# Side-chain variants of a nanobody against a DSP-PTPase phosphatase fused to an NAD+ kinase domain

A lone histidine, carried on a helix and able to donate or accept hydrogen bonds, distinguished the site examined here. Around it lay further helical surface, loops and a short stretch of strand. The target was a DSP-PTPase phosphatase fused to NAD+ kinase domain-containing protein from Pseudomonadota, possibly represented by just one domain, and the binder was a nanobody (VHH). All structures and outcomes were computed from predicted interfaces, not measured.

Target sequence: MEKIRNFVQLTPLIATGGQPKAEQFLSIAENGYDYVINLGMLDHPDAVLEEDQLVSELGMSYIHVPVKFDAPSKKQVALFCRLLSLLKTQKVFVHCIMNYRVSAFMYHYFSKVEKCSEHASKSIMFERWDINPVWQEMLKWSAEDLGLGD

Starting nanobody: QVQLQESGGGLVQAGGSLRLSCTTSGFTDNLFWMSWFRQAPGEEREFVGAILSNGRFTDYADSVKGRFTISRDNAKNTFYLQMNSLKTEDTAVYYCAKPDYLVVSRDPSDYAYWGQGTQVTVSS

Predicted structure:
Amino acid sequence: MEKIRNFVQLTPLIATGGQPKAEQFLSIAENGYDYVINLGMLDHPDAVLEEDQLVSELGMSYIHVPVKFDAPSKKQVALFCRLLSLLKTQKVFVHCIMNYRVSAFMYHYFSKVEKCSEHASKSIMFERWDINPVWQEMLKWSAEDLGLGD
Amino acid sequence: QVQLQESGGGLVQAGGSLRLSCTTSGFTDNLFWMSWFRQAPGEEREFVGAILSNGRFTDYADSVKGRFTISRDNAKNTFYLQMNSLKTEDTAVYYCAKPDYLVVSRDPSDYAYWGQGTQVTVSS
């Protein structure tokens, strides 16, 4: 799994990355993952267009929440946080194209659901990504904005 | 700032036990990995084990599995390494370490903060 683009193992149950190549999904399955959550758009040239079929044939569950890189929404972040909360006892691999969207979505999950401090909610990807104004605004969204309050 | 200080090292006979402590200060993170490493003379730093700060997950090197236990007392900001059934090959300087970001790793290069180390010597 470490050969997946921008791979980051956050906990024994949560791994993140950029777009895996088709052959790399076998490694995800062999490492005992139960779920693949894809936040990438299928119109990107690196996308694996039959990823849902490939993931399913390997015995994993596939969830696709397609997030446009220039237009994340509060509804999508809220959905993602609720999905990951439901799956917290399962092994989950979360990816997009470069692990940029995923790292920003994971920030909200850790800060709003797991109640982590701001620094603890950021992965090493925050050093590798020159965050543009769209995503700088998205990272400021509150638990109230997301419907994840107290 | 972030500071780590090991204590509890010393001389012990093979088959004995020893408990190391890692006292932490200056941490602003409420979720982080804390790891123990060791270094024998002339060797590279070797992963011993890790604990997630909330206690939910641990990991151990095969060479210490079943003999060493990592635990924590967050009320005192202290992490422990309980070493049982010690062998002469366990002789090393022991370090506690923390990465800057949330990441599980056995690679010393992923760790940003290190204590000064405590010597453990196991005699036959």
């Amino acid at each position: 799994m470490e050969k997946i683009r921008n791979f980051v193992q956050l906990t024994p149950l949560i791994a993140t990355g950029g777009q895996p190549k088709a052959e790399q999904f076998l490694s995800i399955a062999e490492n005992g993952y139960d779920y693949v959550i894809n936040l990438g758009m299928l119109d990107h040239p690196d996308a694996v267009l039959e990823e849902d079929q490939l993931v399913s044939e390997l015995g994993m569950s596939y969830i696709h929440v397609p997030v446009k890189f220039d237009a994340p929404s509060k509804k999508q972040v809220a959905l993602f946080c609720r999905l990951l909360s439901l799956l917290k006892t399962q092994k989950v691999f979360v990816h997009c194209i470069m692990n940029y969207r995923v790292s920003a979505f994971m920030y909200h999950y850790f800060s709003k659901v797991e109640k982590c401090s701001e620094h603890a909610s950021k992965s090493i990807m925050f050093e590798r990504w020159d965050i543009n104004p769209v995503w700088q605004e998205m990272l400021k969204w509150s638990a109230e904005d997301l419907g994840l309050g107290d | 700032q972030v500071q780590l200080q090991e204590s509890g090292g010393g001389l012990v006979q093979a088959g004995g036990s020893l408990r190391l402590s890692c006292t932490t200060s200056g941490f602003t993170d409420n979720l982080f990995w804390m790891s123990w490493f060791r270094q024998a003379p002339g060797e590279e730093r070797e992963f011993v084990g890790a604990i997630l700060s909330n206690g939910r997950f641990t990991d151990y090197a095969d060479s210490v599995k079943g003999r060493f236990t990592i635990s924590r007392d967050n009320a005192k900001n202290t992490f422990y390494l309980q070493m049982n059934s010690l062998k002469t090959e366990d002789t090393a300087v022991y370090y506690c370490a923390k990465p800057d970001y949330l990441v599980v790793s056995r690679d010393p290069s992923d760790y940003a903060y290190w204590g000064q180390g405590t010597q453990v010597t196991v005699s036959s």

Residues were numbered sequentially along each chain, without an antibody numbering scheme. In the starting model, the nanobody's first binding loop, CDR1, met that histidine, target His119. CDR2 lay against target residues 11 to 13, and CDR3 reached from target Gln9 to Glu127. Every swap was made in the nanobody, and each step was compared with the current lead, the best design up to that point.

## Step 1: p.Asp29Asn + p.Phe57Gln

Asp29 in CDR1 had hydrogen-bonded to target His119 and rested against Ala120, while Phe57 in CDR2 had covered target Thr11, Pro12 and Leu13. With both replaced by amides, predicted binding was much weaker. The variant could not be placed reliably, so its contacts were unknown. Loss of the charge, the ring or both may have been responsible.

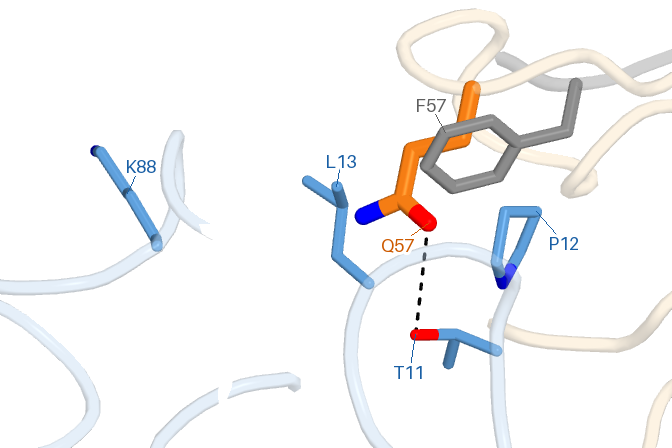
The p.Phe57Gln swap, with the old side chain in gray, the new one in orange, and target Thr11, Pro12, Leu13 and Lys88 in blue. Here and below, any dashes link polar atoms that lie close in one sampled model; the description keeps to bonds found in a majority of the models.

## Step 2: p.Asn30Tyr + p.Tyr101Trp

Asn30 in CDR1 had bonded to the target backbone at Lys115 and Ser117. Tyr101 in CDR3 had lain against target Ser123, Ile124 and Glu127, hydrogen-bonding to the last. Enlarging both weakened predicted binding greatly and left the docking uncertain. Either bulkier ring might have disrupted these polar contacts.

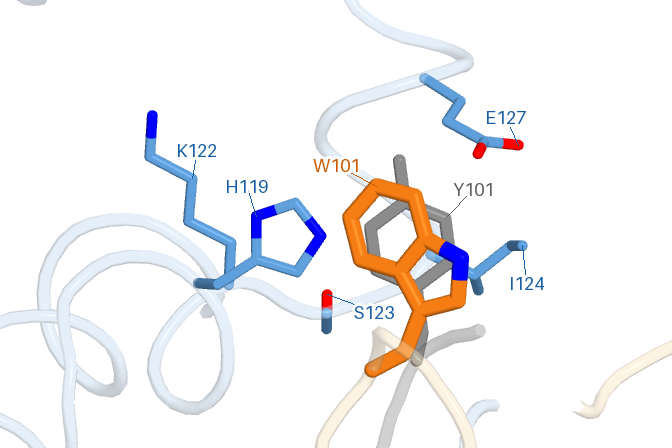
The p.Tyr101Trp swap beside target His119, Ser123, Ile124 and Glu127.

## Step 3: p.Asp100Ser

Asp100 in CDR3 had sat near target Glu127, placing two negative charges close together. Neutral serine gave weaker predicted binding, with no dependable model of the complex. Relieving repulsion would ordinarily help, so the starting contacts did not explain this result.

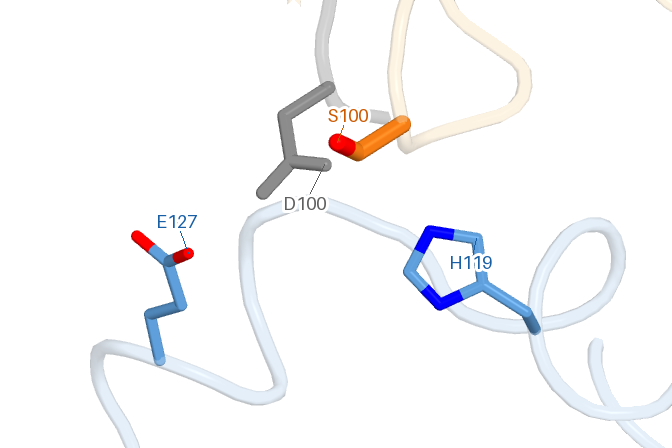
The p.Asp100Ser swap with target His119 and Glu127.

## Step 4: p.Val103Trp

Val103 in CDR3 had only grazed target Gln9. Predicted binding became far weaker with tryptophan, and no trustworthy arrangement emerged. The indole may have been too large, since a lightly contacting residue need not have free space around it.

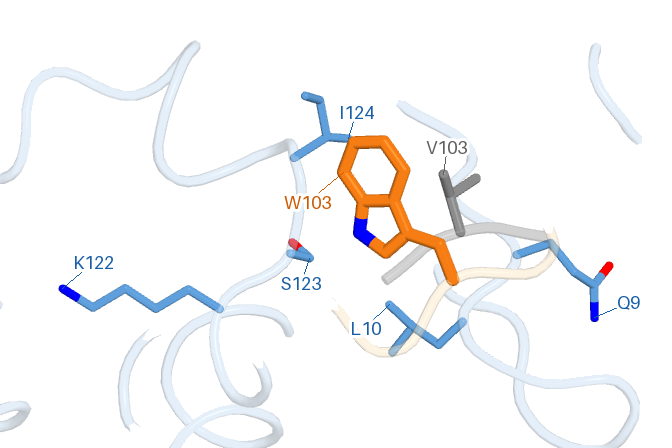
The p.Val103Trp swap among target Gln9, Leu10, Lys122, Ser123 and Ile124.

## Step 5: p.Arg56Ser

Arg56 in CDR2 had hydrogen-bonded to the backbone of target Lys88. Shortening it to serine made predicted binding much weaker and the nanobody's position uncertain. Serine probably could not reach as far, although an effect on the loop's shape was also possible.

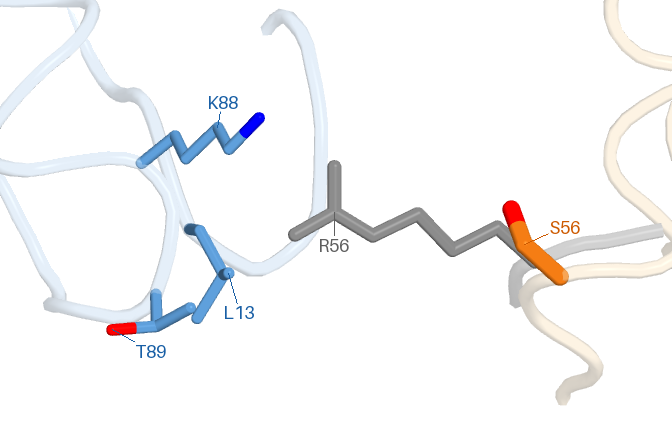
The p.Arg56Ser variant laid onto the current lead's pose, near target Leu13, Lys88 and Thr89.

## Step 6: p.Tyr101Phe

This swap removed only the hydroxyl of Tyr101, the residue that had contacted target Ser123 and Ile124 and bonded to Glu127. The result was much weaker predicted binding. New contacts could not be assigned, but the loss suggested that a ring alone was insufficient in this background.

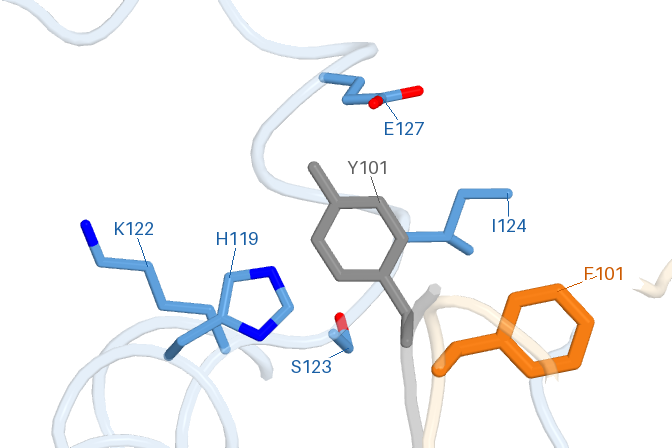
The p.Tyr101Phe variant superimposed on the current lead's pose, with target Ser123, Ile124 and Glu127.

## Step 7: p.Tyr101Val

Valine removed both the ring and the hydroxyl with which Tyr101 had engaged target Ser123, Ile124 and Glu127. Binding was predicted to be far weaker, and the complex was poorly defined. Together with the phenylalanine variant, this implied that tyrosine's combination of reach and a polar tip suited the position.

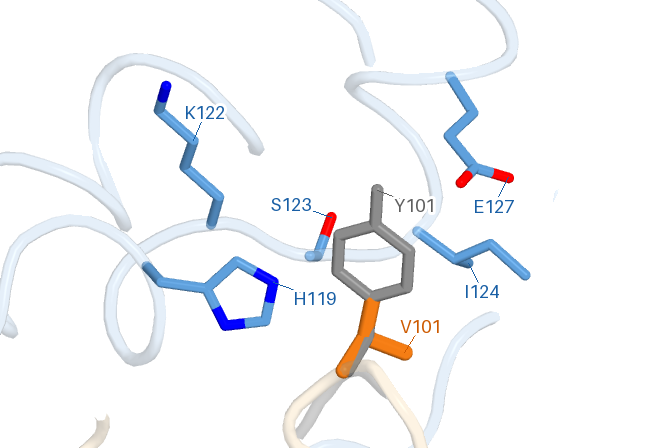
The p.Tyr101Val variant laid onto the current lead's pose, beside target Ser123, Ile124 and Glu127.

## Step 8: p.Phe57Asn

Phe57, which had spanned target Thr11, Pro12 and Leu13, was exchanged for asparagine. Predicted binding weakened sharply, without a credible bound orientation. A small polar amide was probably a poor partner for this largely nonpolar patch.

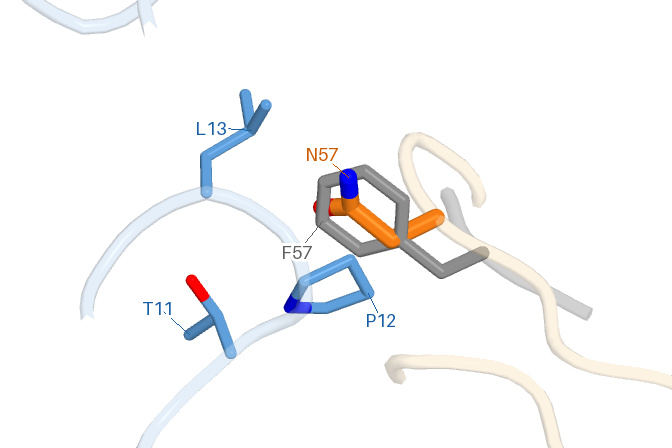
The p.Phe57Asn swap against target Thr11, Pro12 and Leu13.

## Step 9: p.Arg56Glu + p.Leu102Trp

Arg56 had bonded to the backbone of target Lys88, and Leu102 in CDR3 had touched target Phe110. Reversing the first residue's charge while enlarging the second produced much weaker predicted binding. The geometry remained unresolved. Glutamate's inability to donate a hydrogen bond and crowding by tryptophan were both plausible causes.

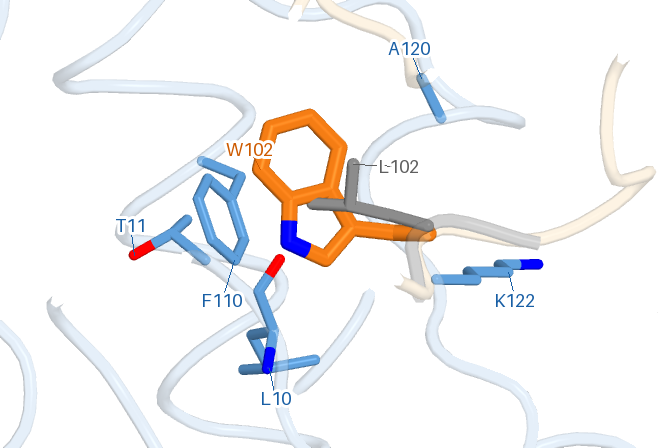
The p.Leu102Trp swap with target Leu10, Thr11, Phe110, Ala120 and Lys122.

## Step 10: p.Phe57Tyr

Tyrosine added a hydroxyl to the Phe57 ring that had covered target Thr11, Pro12 and Leu13. Predicted binding was far weaker, and no contacts could be read with confidence. The patch may have offered the hydroxyl neither room nor a bonding partner.

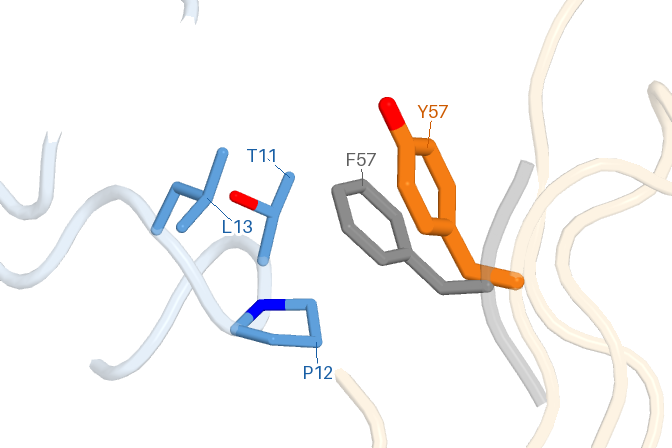
The p.Phe57Tyr variant superimposed on the current lead's pose, by target Thr11, Pro12 and Leu13.

## Step 11: p.Phe57Met + p.Val104Leu

Phe57 had rested on the patch around target Pro12. Val104 in CDR3 had touched target Gln9 and Thr11 and shared a backbone hydrogen bond with Gln9. The pair of hydrophobic replacements weakened predicted binding greatly, leaving no reliable placement. Flexible methionine may have substituted poorly for a flat ring, but this step alone could not separate the swaps.

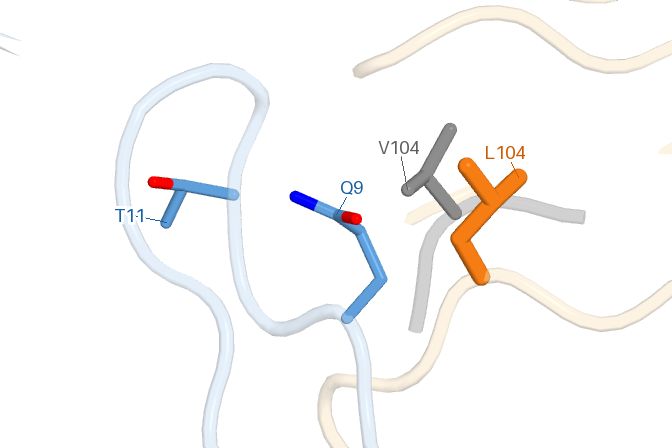
The p.Val104Leu swap beside target Gln9 and Thr11.

## Step 12: p.Asp100Gly + p.Leu102Lys

Asp100 had lain near target Glu127, and Leu102 against target Phe110. Much weaker predicted binding followed their replacement, and the mode of association was unclear. Glycine may have loosened CDR3, or lysine may have brought a charge into nonpolar surroundings. The starting design remained the current lead.

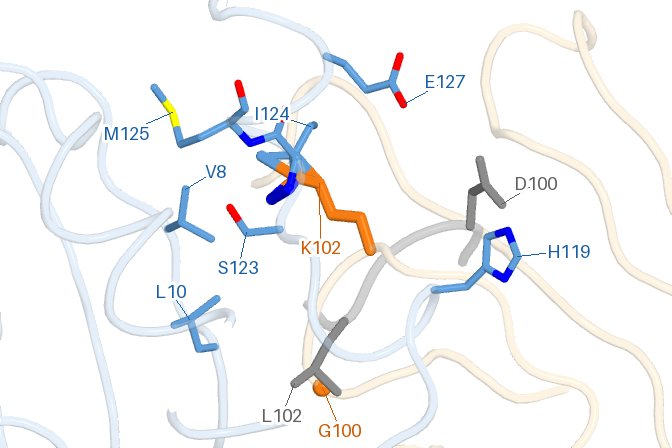
The p.Asp100Gly + p.Leu102Lys swaps among target Val8, Leu10, His119, Ile124 and Glu127.

## Step 13: p.Val103Ile

Isoleucine added one carbon to Val103, which had made only glancing contact with target Gln9. Predicted binding was much stronger, and the variant became the current lead. Ile103 brushed target Val8, Gln9 and Leu10, while nanobody Leu102 gained contact with target Leu10. A modest extension that kept valine's branching may have seated the loop better, although such light contacts hardly explained the size of the gain.

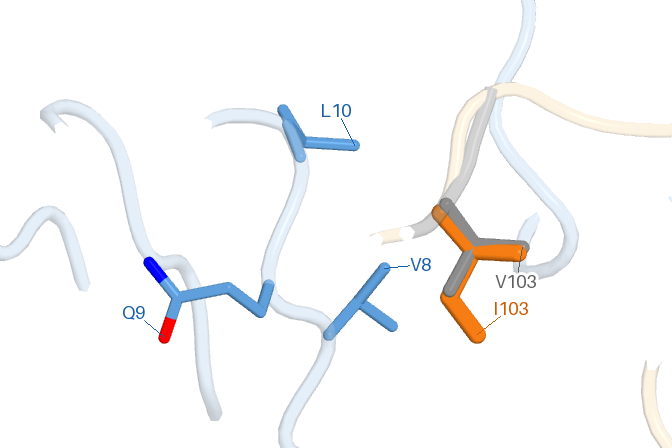
The p.Val103Ile swap along target Val8, Gln9 and Leu10.

## Step 14: p.Val104Leu

With Ile103 retained, leucine replaced Val104, which had bonded to the backbone of target Gln9 and touched Gln9 and Thr11. This strengthened predicted binding greatly and was carried forward. Leu104 kept the backbone bond and lay against target Gln9 and Pro12, while nanobody Leu102 lost its contact with target Leu10. The longer reach probably helped. The result also pointed to methionine as the liability in step 11, though the backgrounds differed at nanobody position 103.

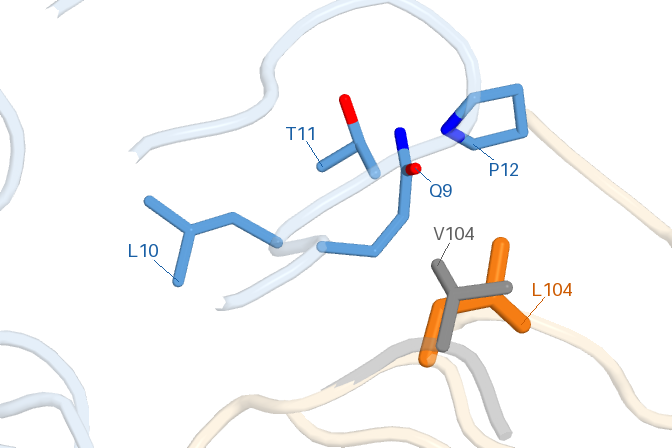
The p.Val104Leu swap with target Gln9, Leu10, Thr11 and Pro12.

## Step 15: p.Arg56Gln + p.Leu102Phe

In the current lead, Arg56 only skimmed target Leu13 and Lys88, and Leu102 touched target Phe110. Predicted binding was stronger after the two swaps, and both were kept. Gln56 had no consistent target contact. Phe102 nestled against target Leu10, Thr11 and Phe110, and its backbone hydrogen-bonded to those of target Lys122 and Ile124.

Elsewhere in the nanobody, Asn30 gained a hydrogen bond to target Ser117, Tyr101 reached target Phe126, and Ile103 met target Ile124. Asp100 no longer lay close to the target's Glu127. The contacts suggested that the new ring settled CDR3 between strand and helices, but neither swap was tested alone.

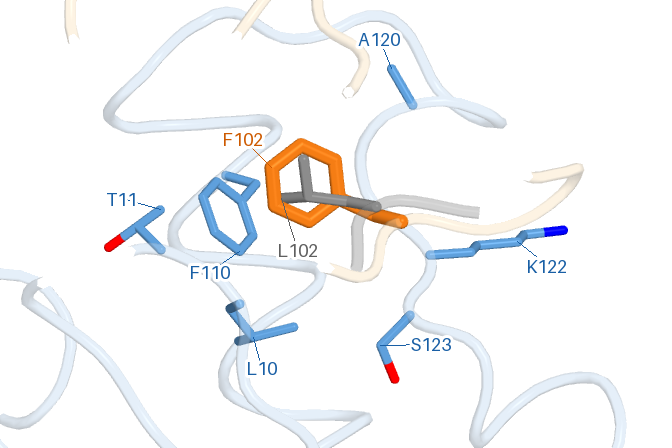
The p.Leu102Phe swap among target Leu10, Thr11, Phe110 and Lys122.

## The combined design: p.Arg56Gln + p.Leu102Phe + p.Val103Ile + p.Val104Leu

The best design overall carried these four swaps. Its interface was modelled with confidence, and its predicted binding was much stronger than that of the starting nanobody.

Final nanobody: QVQLQESGGGLVQAGGSLRLSCTTSGFTDNLFWMSWFRQAPGEEREFVGAILSNGQFTDYADSVKGRFTISRDNAKNTFYLQMNSLKTEDTAVYYCAKPDYFILSRDPSDYAYWGQGTQVTVSS

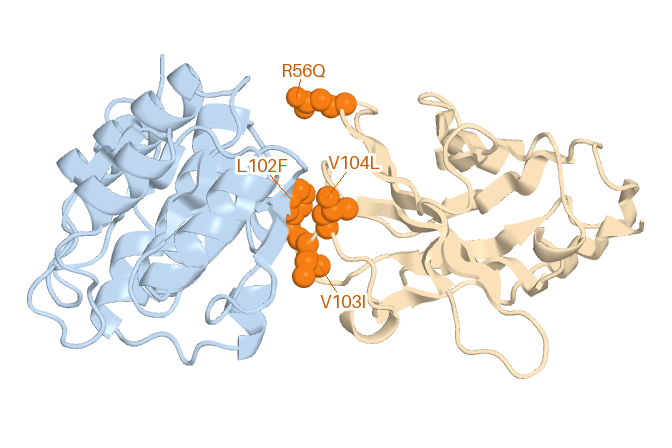
The whole final complex, with the target in pale blue, the nanobody in pale orange, and side chains that differ from the start as orange spheres.

In this model, the nanobody's unchanged Asp29 and Asn30 hydrogen-bonded to target His119 and Ser117, respectively, and its Trp33 bonded to the backbone of target Leu10. Nanobody Asp100 also bonded to target His119, a possible clue to the cost of replacing it, and nanobody Asp110 formed a salt bridge with target Arg128.

Within this polar framework, the predictions favored a closely fitted hydrophobic run in CDR3: phenylalanine at 102, supported only alongside Gln56, then isoleucine at 103 and leucine at 104, with backbone hydrogen bonds at either end. They also favored keeping Phe57 over target Pro12, aspartate at nanobody position 100, and Tyr101 along target residues 122 to 127, although the tyrosine's initial hydrogen bond was absent from the final model.

In the starting nanobody, the predictions disfavored polar groups at 57, serine at 56 or 100, phenylalanine or valine at 101, and tryptophan at 103. Tryptophan and lysine at 102 were suspect too, but appeared only in paired swaps. Overall, the models favored preserving the polar anchors and existing aromatic contacts while adding nonpolar volume in small increments beside the target's strand.